A binder for this site on shikimate kinase from Actinomycetota has to satisfy a chemically mixed surface. A glycine-rich loop of the kind that holds nucleotide phosphates lies near acidic, basic and nonpolar side chains, and any polar group buried here needs a partner to replace the water it loses.

Target sequence: MSPGSLIVLIGLMGSGKTTVGRALAQKLNIKFADSDELIEKSVKLSVREIFTQSGEPEFRRLESEALMNAANSSETLVLAVAGGAVLAETNRALLKNKSRCIVWLDAPTSTLVGRTGRAKHRPLLDGDPVGALNQMRADREDLYRQIATHEVATQSMNIQQVVEKIIDQCQLLDSQGALK

Starting minibinder, 70 residues: MTKKEKLLDLLFEIYEEARKELGDPDVDLSDVFQFSSFSAEDLEEFIRGEAKYYLKNPDEFIERHKDIFE

The two are predicted to dock like this:
């Protein structure tokens, strides 16, 4: 009957997971974590150093371990999950089992351009020189759809509007405004 | 380091620069792991696009690393 401890944000790189997640955690007065940063803190190495020294299999093992540790914490946590974490079935099962809410942030390229101030062609959308990149991102979105409890299309919304929508859709506050 | 490994390292550099120096916290550094399946030719093309998208001075970045792009 108890909900899981995690409030999870997923989405492609640039979707606003970390930016929105920090604002959400601040609004709820709870902790925020980013999954890549959790891994880096646990081993005191950057993702780049882990890649160079140990490679992807070890990174994916560390990733699953970091997610497990976060999920087993007694405190509620807003967790921004790196886009590739969903590739492992064990991670998907863990997040579905331990999360009270999993929000997929869906931001089209036009929103990303306005949000970052970098008005350049986004490689994914137009003239993608590598069809494999488009397929990789499409495959990830299928996995996001499999585990997400809610999808928030962030187009035309500022950070606070997105935060309020997440709170409402996930029913995170009771009638007294306290975290449920 | 092989040419592909050097190219993947350049991609890390781009994303680290974007996250740290430009204040864009929504970059997923671990996405680089999935690009290891690309050919070196595809990686070069992809990296040029990412540099143009994320960096203030992409042409300088490319020129600085021209020995890798052969």
């Amino acid at each position: 009957m108890s909900p899981g401890s995690l409030i999870v944000l997923i989405g492609l790189m640039g979707s606003g997971k970390t930016t929105v997640g920090r604002a959400l955690a601040q609004k709820l007065n709870i902790k925020f974590a980013d999954s890549d940063e959790l891994i880096e803190k646990s081993v005191k190495l950057s993702v780049r150093e882990i890649f160079t020294q140990s490679g992807e299999p070890e990174f994916r093992r560390l990733e699953s371990e970091a997610l497990m540790n976060a999920a087993n914490s007694s405190e509620t946590l807003v967790l921004a999950v790196a886009g590739g974490a969903v590739l492992a079935e064990t991670n998907r099962a863990l997040l579905k089992n331990k999360s009270r809410c999993i929000v997929w942030l869906d931001a089209p390229t036009s929103t990303l351009v306005g949000r970052t101030g970098r008005a350049k062609h986004r490689p994914l959308l137009d003239g993608d020189p590598v069809g494999a990149l488009n397929q990789m991102r499409a495959d990830r979105e299928d996995l996001y759809r499999q585990i997400a409890t809610h999808e928030v299309a962030t187009q035309s919304m500022n950070i606070q509007q997105v935060v309020e929508k997440i709170i409402d859709q996930c029913q995170l506050l009771d009638s007294q405004g306290a975290l449920k | 380091m092989t040419k592909k490994e050097k190219l993947l390292d350049l991609l890390f550099e781009i994303y680290e620069e974007a996250r740290k120096e430009l204040g864009d916290p929504d970059v997923d550094l671990s996405d680089v792991f999935q690009f290891s399946s690309f050919s070196a030719e595809d990686l070069e093309e992809f990296i040029r696009g990412e540099a143009k998208y994320y960096l203030k001075n992409p042409d300088e970045f490319i020129e600085r690393h021209k020995d890798i792009f052969e």

All structures and outcomes here are computed, with each verdict resting on a predicted interface and none on an experiment. Each design is compared with its parent, the best design up to that point. Mutations are always in the binder.

Design 1 combines E13Q, F38L and Y54F, and ranks level with the parent. Q13 settles against target R48, L38 gives up the contact with target A132, and F54 rests on target R122 without the former hydrogen bond. That bond appears dispensable, and the parent stays.

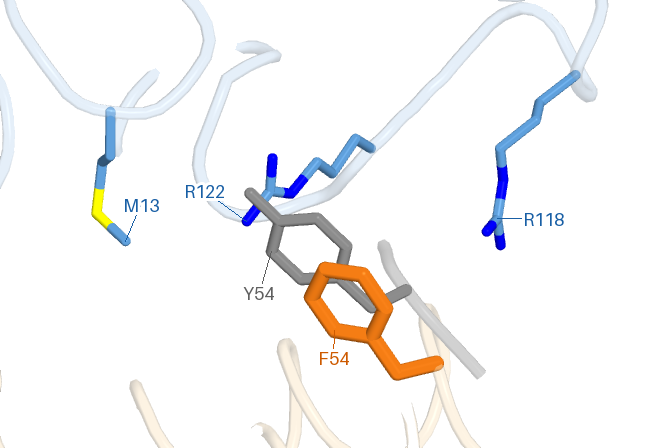
Y54F near target M13, R118 and R122, with the old side chain gray, the new one orange and target residues blue. In every panel, a dashed line is a polar contact in that particular model; the text counts only contacts that most of the models share.

With R19Y and S30K, design 2 ranks far worse. The model cannot place it reliably, so its contacts are unknown. In the parent, R19 forms salt bridges with target D34 and E37, while S30, in the second helix, hydrogen-bonds to target D36. Tyrosine cannot supply that charge, and lysine may fit the serine's space poorly.

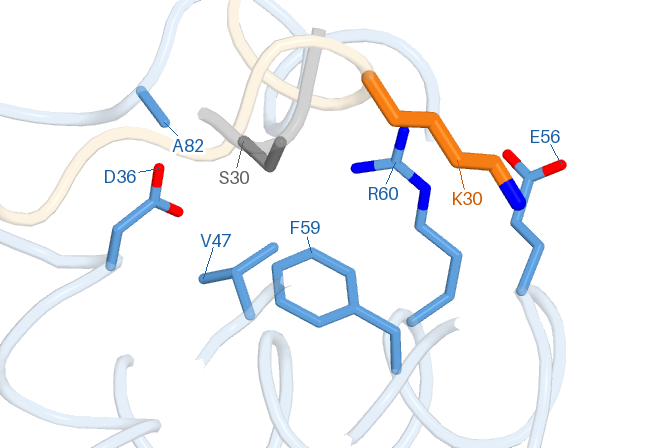
S30K laid onto the parent's pose, with target D36, F59 and R60.

Design 3 carries D28W, L29E and S30N, and predicted affinity falls. Loop residue D28 had paired with target K17, whereas W28 only grazes target M13. E29 leaves target V47 for M13, and N30 loses the hydrogen bonds to target D36. The pose shifts, plausibly because three neighboring anchors change together.

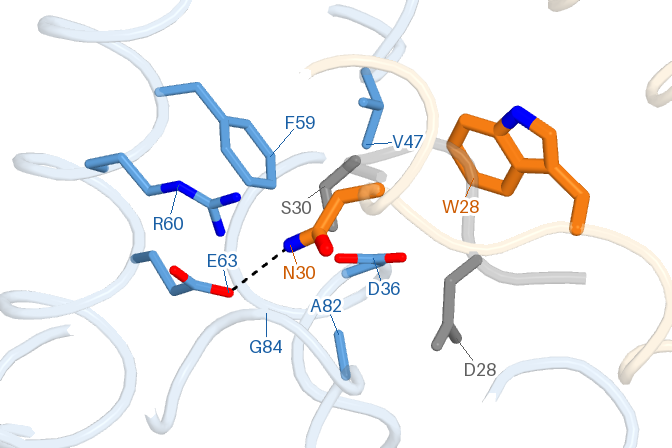
D28W and S30N with target D36, V47, F59 and A82.

L8I, E16Q and S30Q leave the predicted affinity of design 4 essentially unchanged. I8 loosens its contact with target F51, and Q16 replaces a salt bridge to target R48 with a hydrogen bond. Q30 hydrogen-bonds to target D36, R60, E63 and the G84 backbone, so a longer polar residue can fit. Gains and losses may cancel, and the parent is kept.

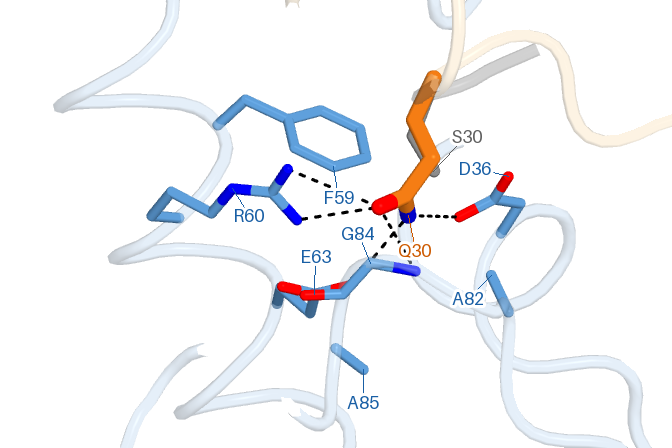
S30Q with target D36, R60, E63 and G84.

Design 5, with D24G, S30T and Y54N, is predicted to weaken binding greatly, and no dependable pose emerges. D24 had only brushed target T116, while S30 and Y54 bonded to target D36 and R122. A branched side chain at 30 or a more flexible loop could be responsible, but neither is tested alone.

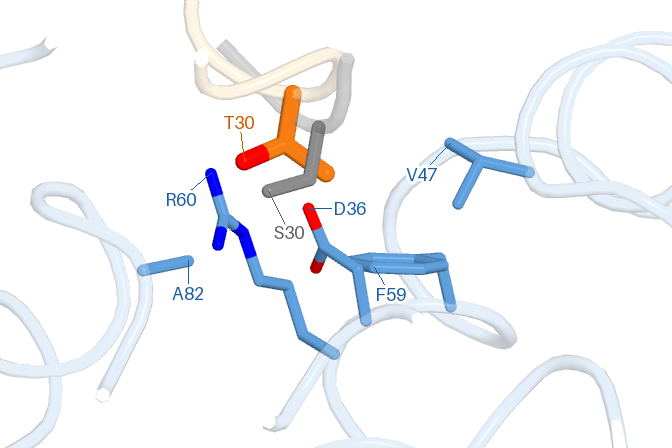
S30T with target D36, V47 and F59.

In design 6, D28E, F33L and Q34F make little difference to the ranking, and the parent stands. E28 keeps the salt bridge to target K17 and is no longer flagged as close to the like charge of target D36. L33 retains target F51, E56 and F59 but loses V47. F34 still touches target M136, without the hydrogen bond to R140.

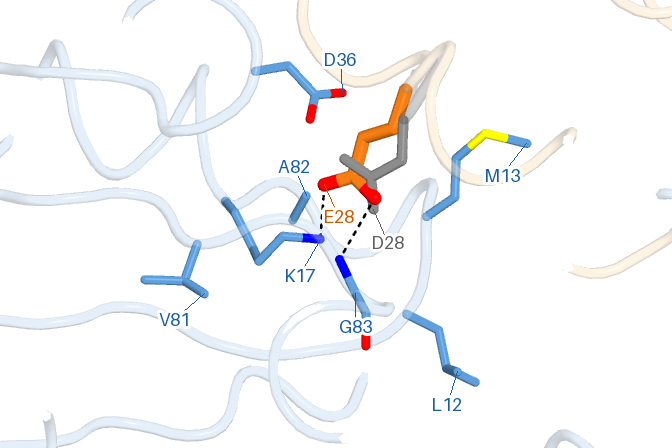
D28E with target M13, K17, D36 and G83.

For design 7, which pairs F12Y with Y53F, predicted affinity decreases sharply. Its placement is too uncertain to read contacts. The parent's F12, in the first helix, lies against target V47, R48 and F51, and Y53 against target R122. A hydroxyl added in the largely nonpolar setting of position 12 may be costly, although the one removed at 53 could also matter.

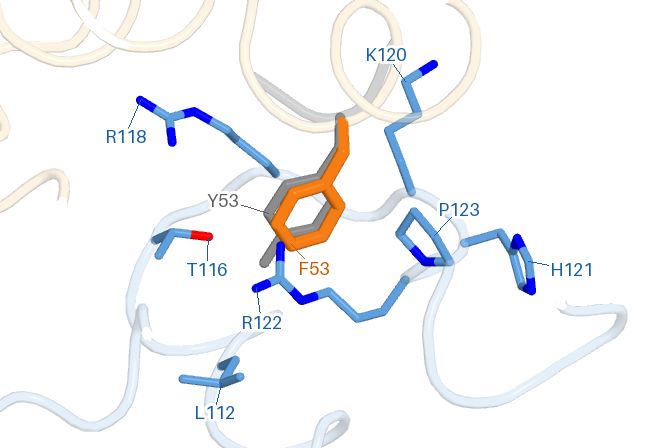
Y53F laid onto the parent's pose, with target R118, R122 and P123.

Design 8 introduces F12Q, D26E and G49A and ranks far worse. Q12 keeps only target R48, losing V47 and F51, and binder L8 also leaves F51. E26 preserves the aspartate's hydrogen bonds to the backbone of target K17, T18 and T19, and A49 reaches target P129. Lost nonpolar contact is the most visible cost, though D26E may contribute.

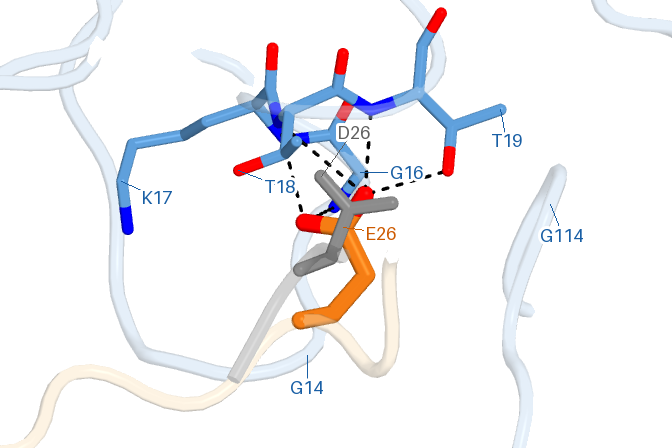
D26E with target G14, G16, K17, T18 and T19.

E5Q, D9V and D28F, in design 9, are predicted to strengthen binding. Q5, previously without a steady contact, meets target F51, as does V9, which gives up a salt bridge to target R48. F28 trades the salt bridge to target K17 for broad contact with K17, D34, D36 and A80 to A82. Added burial and removal of an acid beside target D36 may outweigh the lost ion pairs, including that of binder D31 with target R140. All three mutations pass into the new parent.

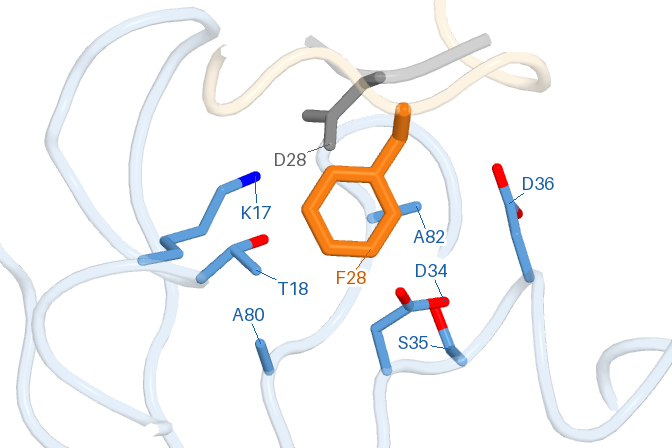
D28F with target K17, D34, D36, A80 and A82.

Design 10 lengthens two acids, D26E and D31E, and is expected to hurt binding. E31 gains salt bridges to target K17 and R140. E26 still bonds to the glycine-rich loop but loses the backbone hydrogen bond to target G14, and binder F28 leaves target V81. The longer side chains may disturb the fit, though the contacts do not clearly explain the decline.

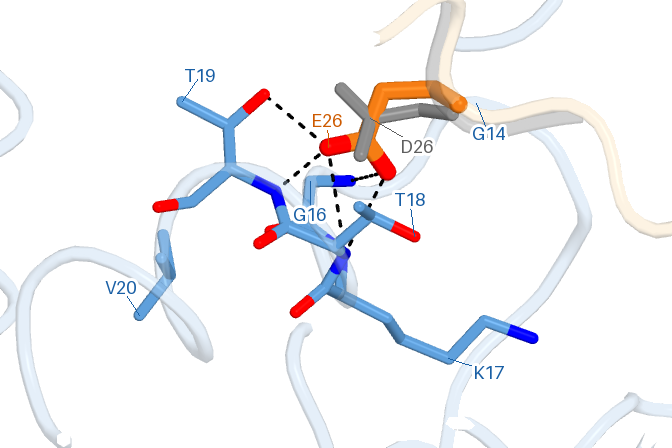
D26E with target G14, G16, K17, T18 and T19.

Predicted affinity drops steeply with V9Y, F12Q and S30M in design 11, which has no trustworthy pose. The parent's V9 and F12 both cover target F51, and S30 bonds to target D36. Glutamine is more polar than phenylalanine, and methionine lacks serine's hydroxyl, so both areas may suffer.

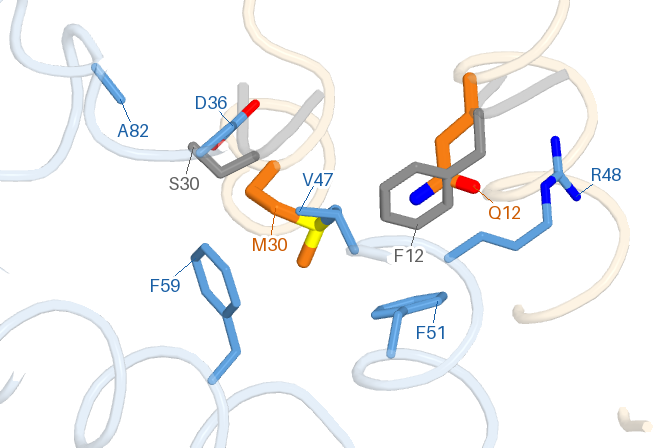
S30M and F12Q with target D36, V47, R48 and F51.

Design 12 has F12M, S36G and Y54F and ranks about the same, leaving the parent in place. M12 covers target V47, R48 and F51 as phenylalanine did, suggesting that a ring is unnecessary there. G36 loses a marginal contact with target E56, and F54 leaves target R122 to skim R118.

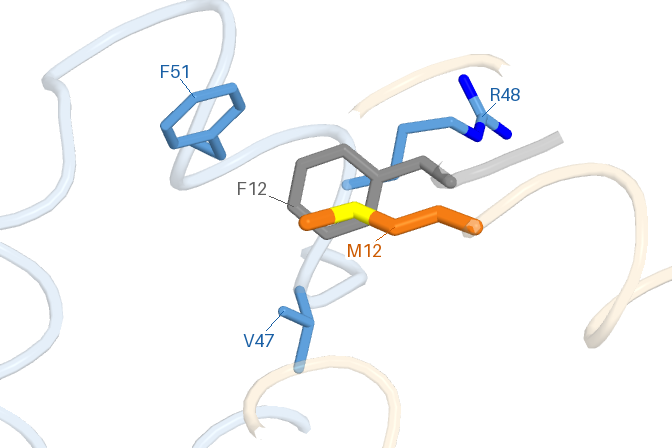
F12M with target V47, R48 and F51.

When F12M is joined by L29V in design 13, predicted affinity rises. M12 holds target R48 and F51 but not V47. V29, like the leucine, touches target V47 and makes a backbone hydrogen bond to target D36. Binder V9 gains target R48, and binder E45 gains target L125. The smaller valine may allow closer seating, but its effect is not isolated. Both mutations are carried forward.

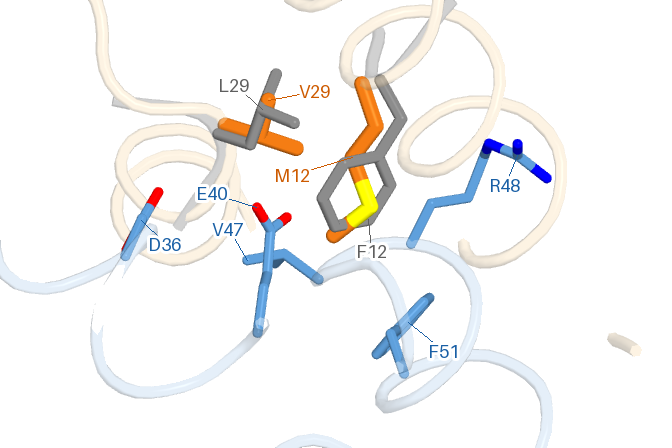
F12M and L29V with target D36, V47, R48 and F51.

Design 14, bearing E16Q, Q34K and D42N, ranks much worse. Q16 again exchanges the salt bridge to target R48 for a hydrogen bond, and N42 loses target P129. K34 puts a positive charge beside target R140, where glutamine made a hydrogen bond. Since E16Q was tolerated in design 4, this repulsion is a likely contributor.

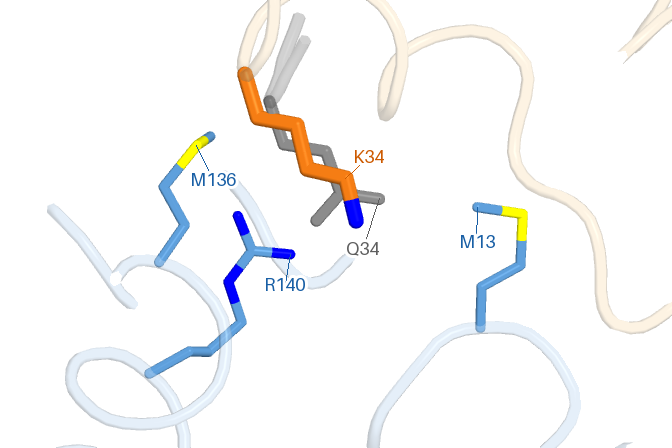
Q34K with target M13, M136 and R140.

With G23V, D24F and Y53N in design 15, predicted affinity increases. Loop position 24 had no steady contact, and F24 now lies against target M13 and G14, while binder V27 also meets M13. V23, like the glycine, makes no lasting contact, and N53 releases target R122. Nonpolar cover around target M13 may explain the gain, despite the loss of binder D26's backbone bond to target G14. This design becomes the parent.

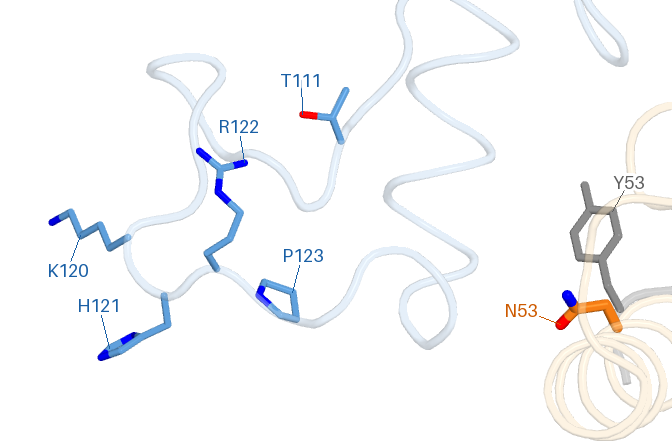
Y53N with target H121, R122 and P123.

Design 15 is the best overall, ranking far better than the start with a confidently predicted interface. It carries E5Q, D9V, F12M, G23V, D24F, D28F, L29V and Y53N.

Final sequence: MTKKQKLLVLLMEIYEEARKELVFPDVFVSDVFQFSSFSAEDLEEFIRGEAKNYLKNPDEFIERHKDIFE

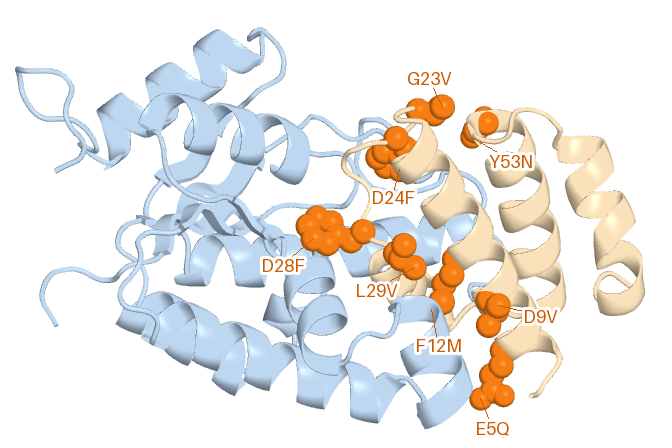
The final complex, with the target pale blue, the binder pale orange and side chains that differ from the start as orange spheres.

The predictions favor nonpolar cover in three areas, although mutations always came in groups and individual credit remains an inference. Binder L8, V9 and methionine or phenylalanine at 12 cover target F51, with V29 and F33 against neighboring V47. Binder Y15, F24 and V27 gather around target M13. Binder F28 lies among target K17, D34, D36 and A82.

The favored polar anchors are binder D26 against the glycine-rich loop, serine or perhaps glutamine at 30 for target D36, E16 for target R48, and R19 for target D34 and E37. Contact with target R122 appears optional.

The predictions argue against glutamine or tyrosine at binder position 12, glutamate at 26, and lysine at 34 beside target R140. Lysine, threonine, methionine and asparagine at 30 appear only in designs that rank worse, as does tryptophan at 28. Extra salt bridges alone do not ensure a better predicted fit at this site.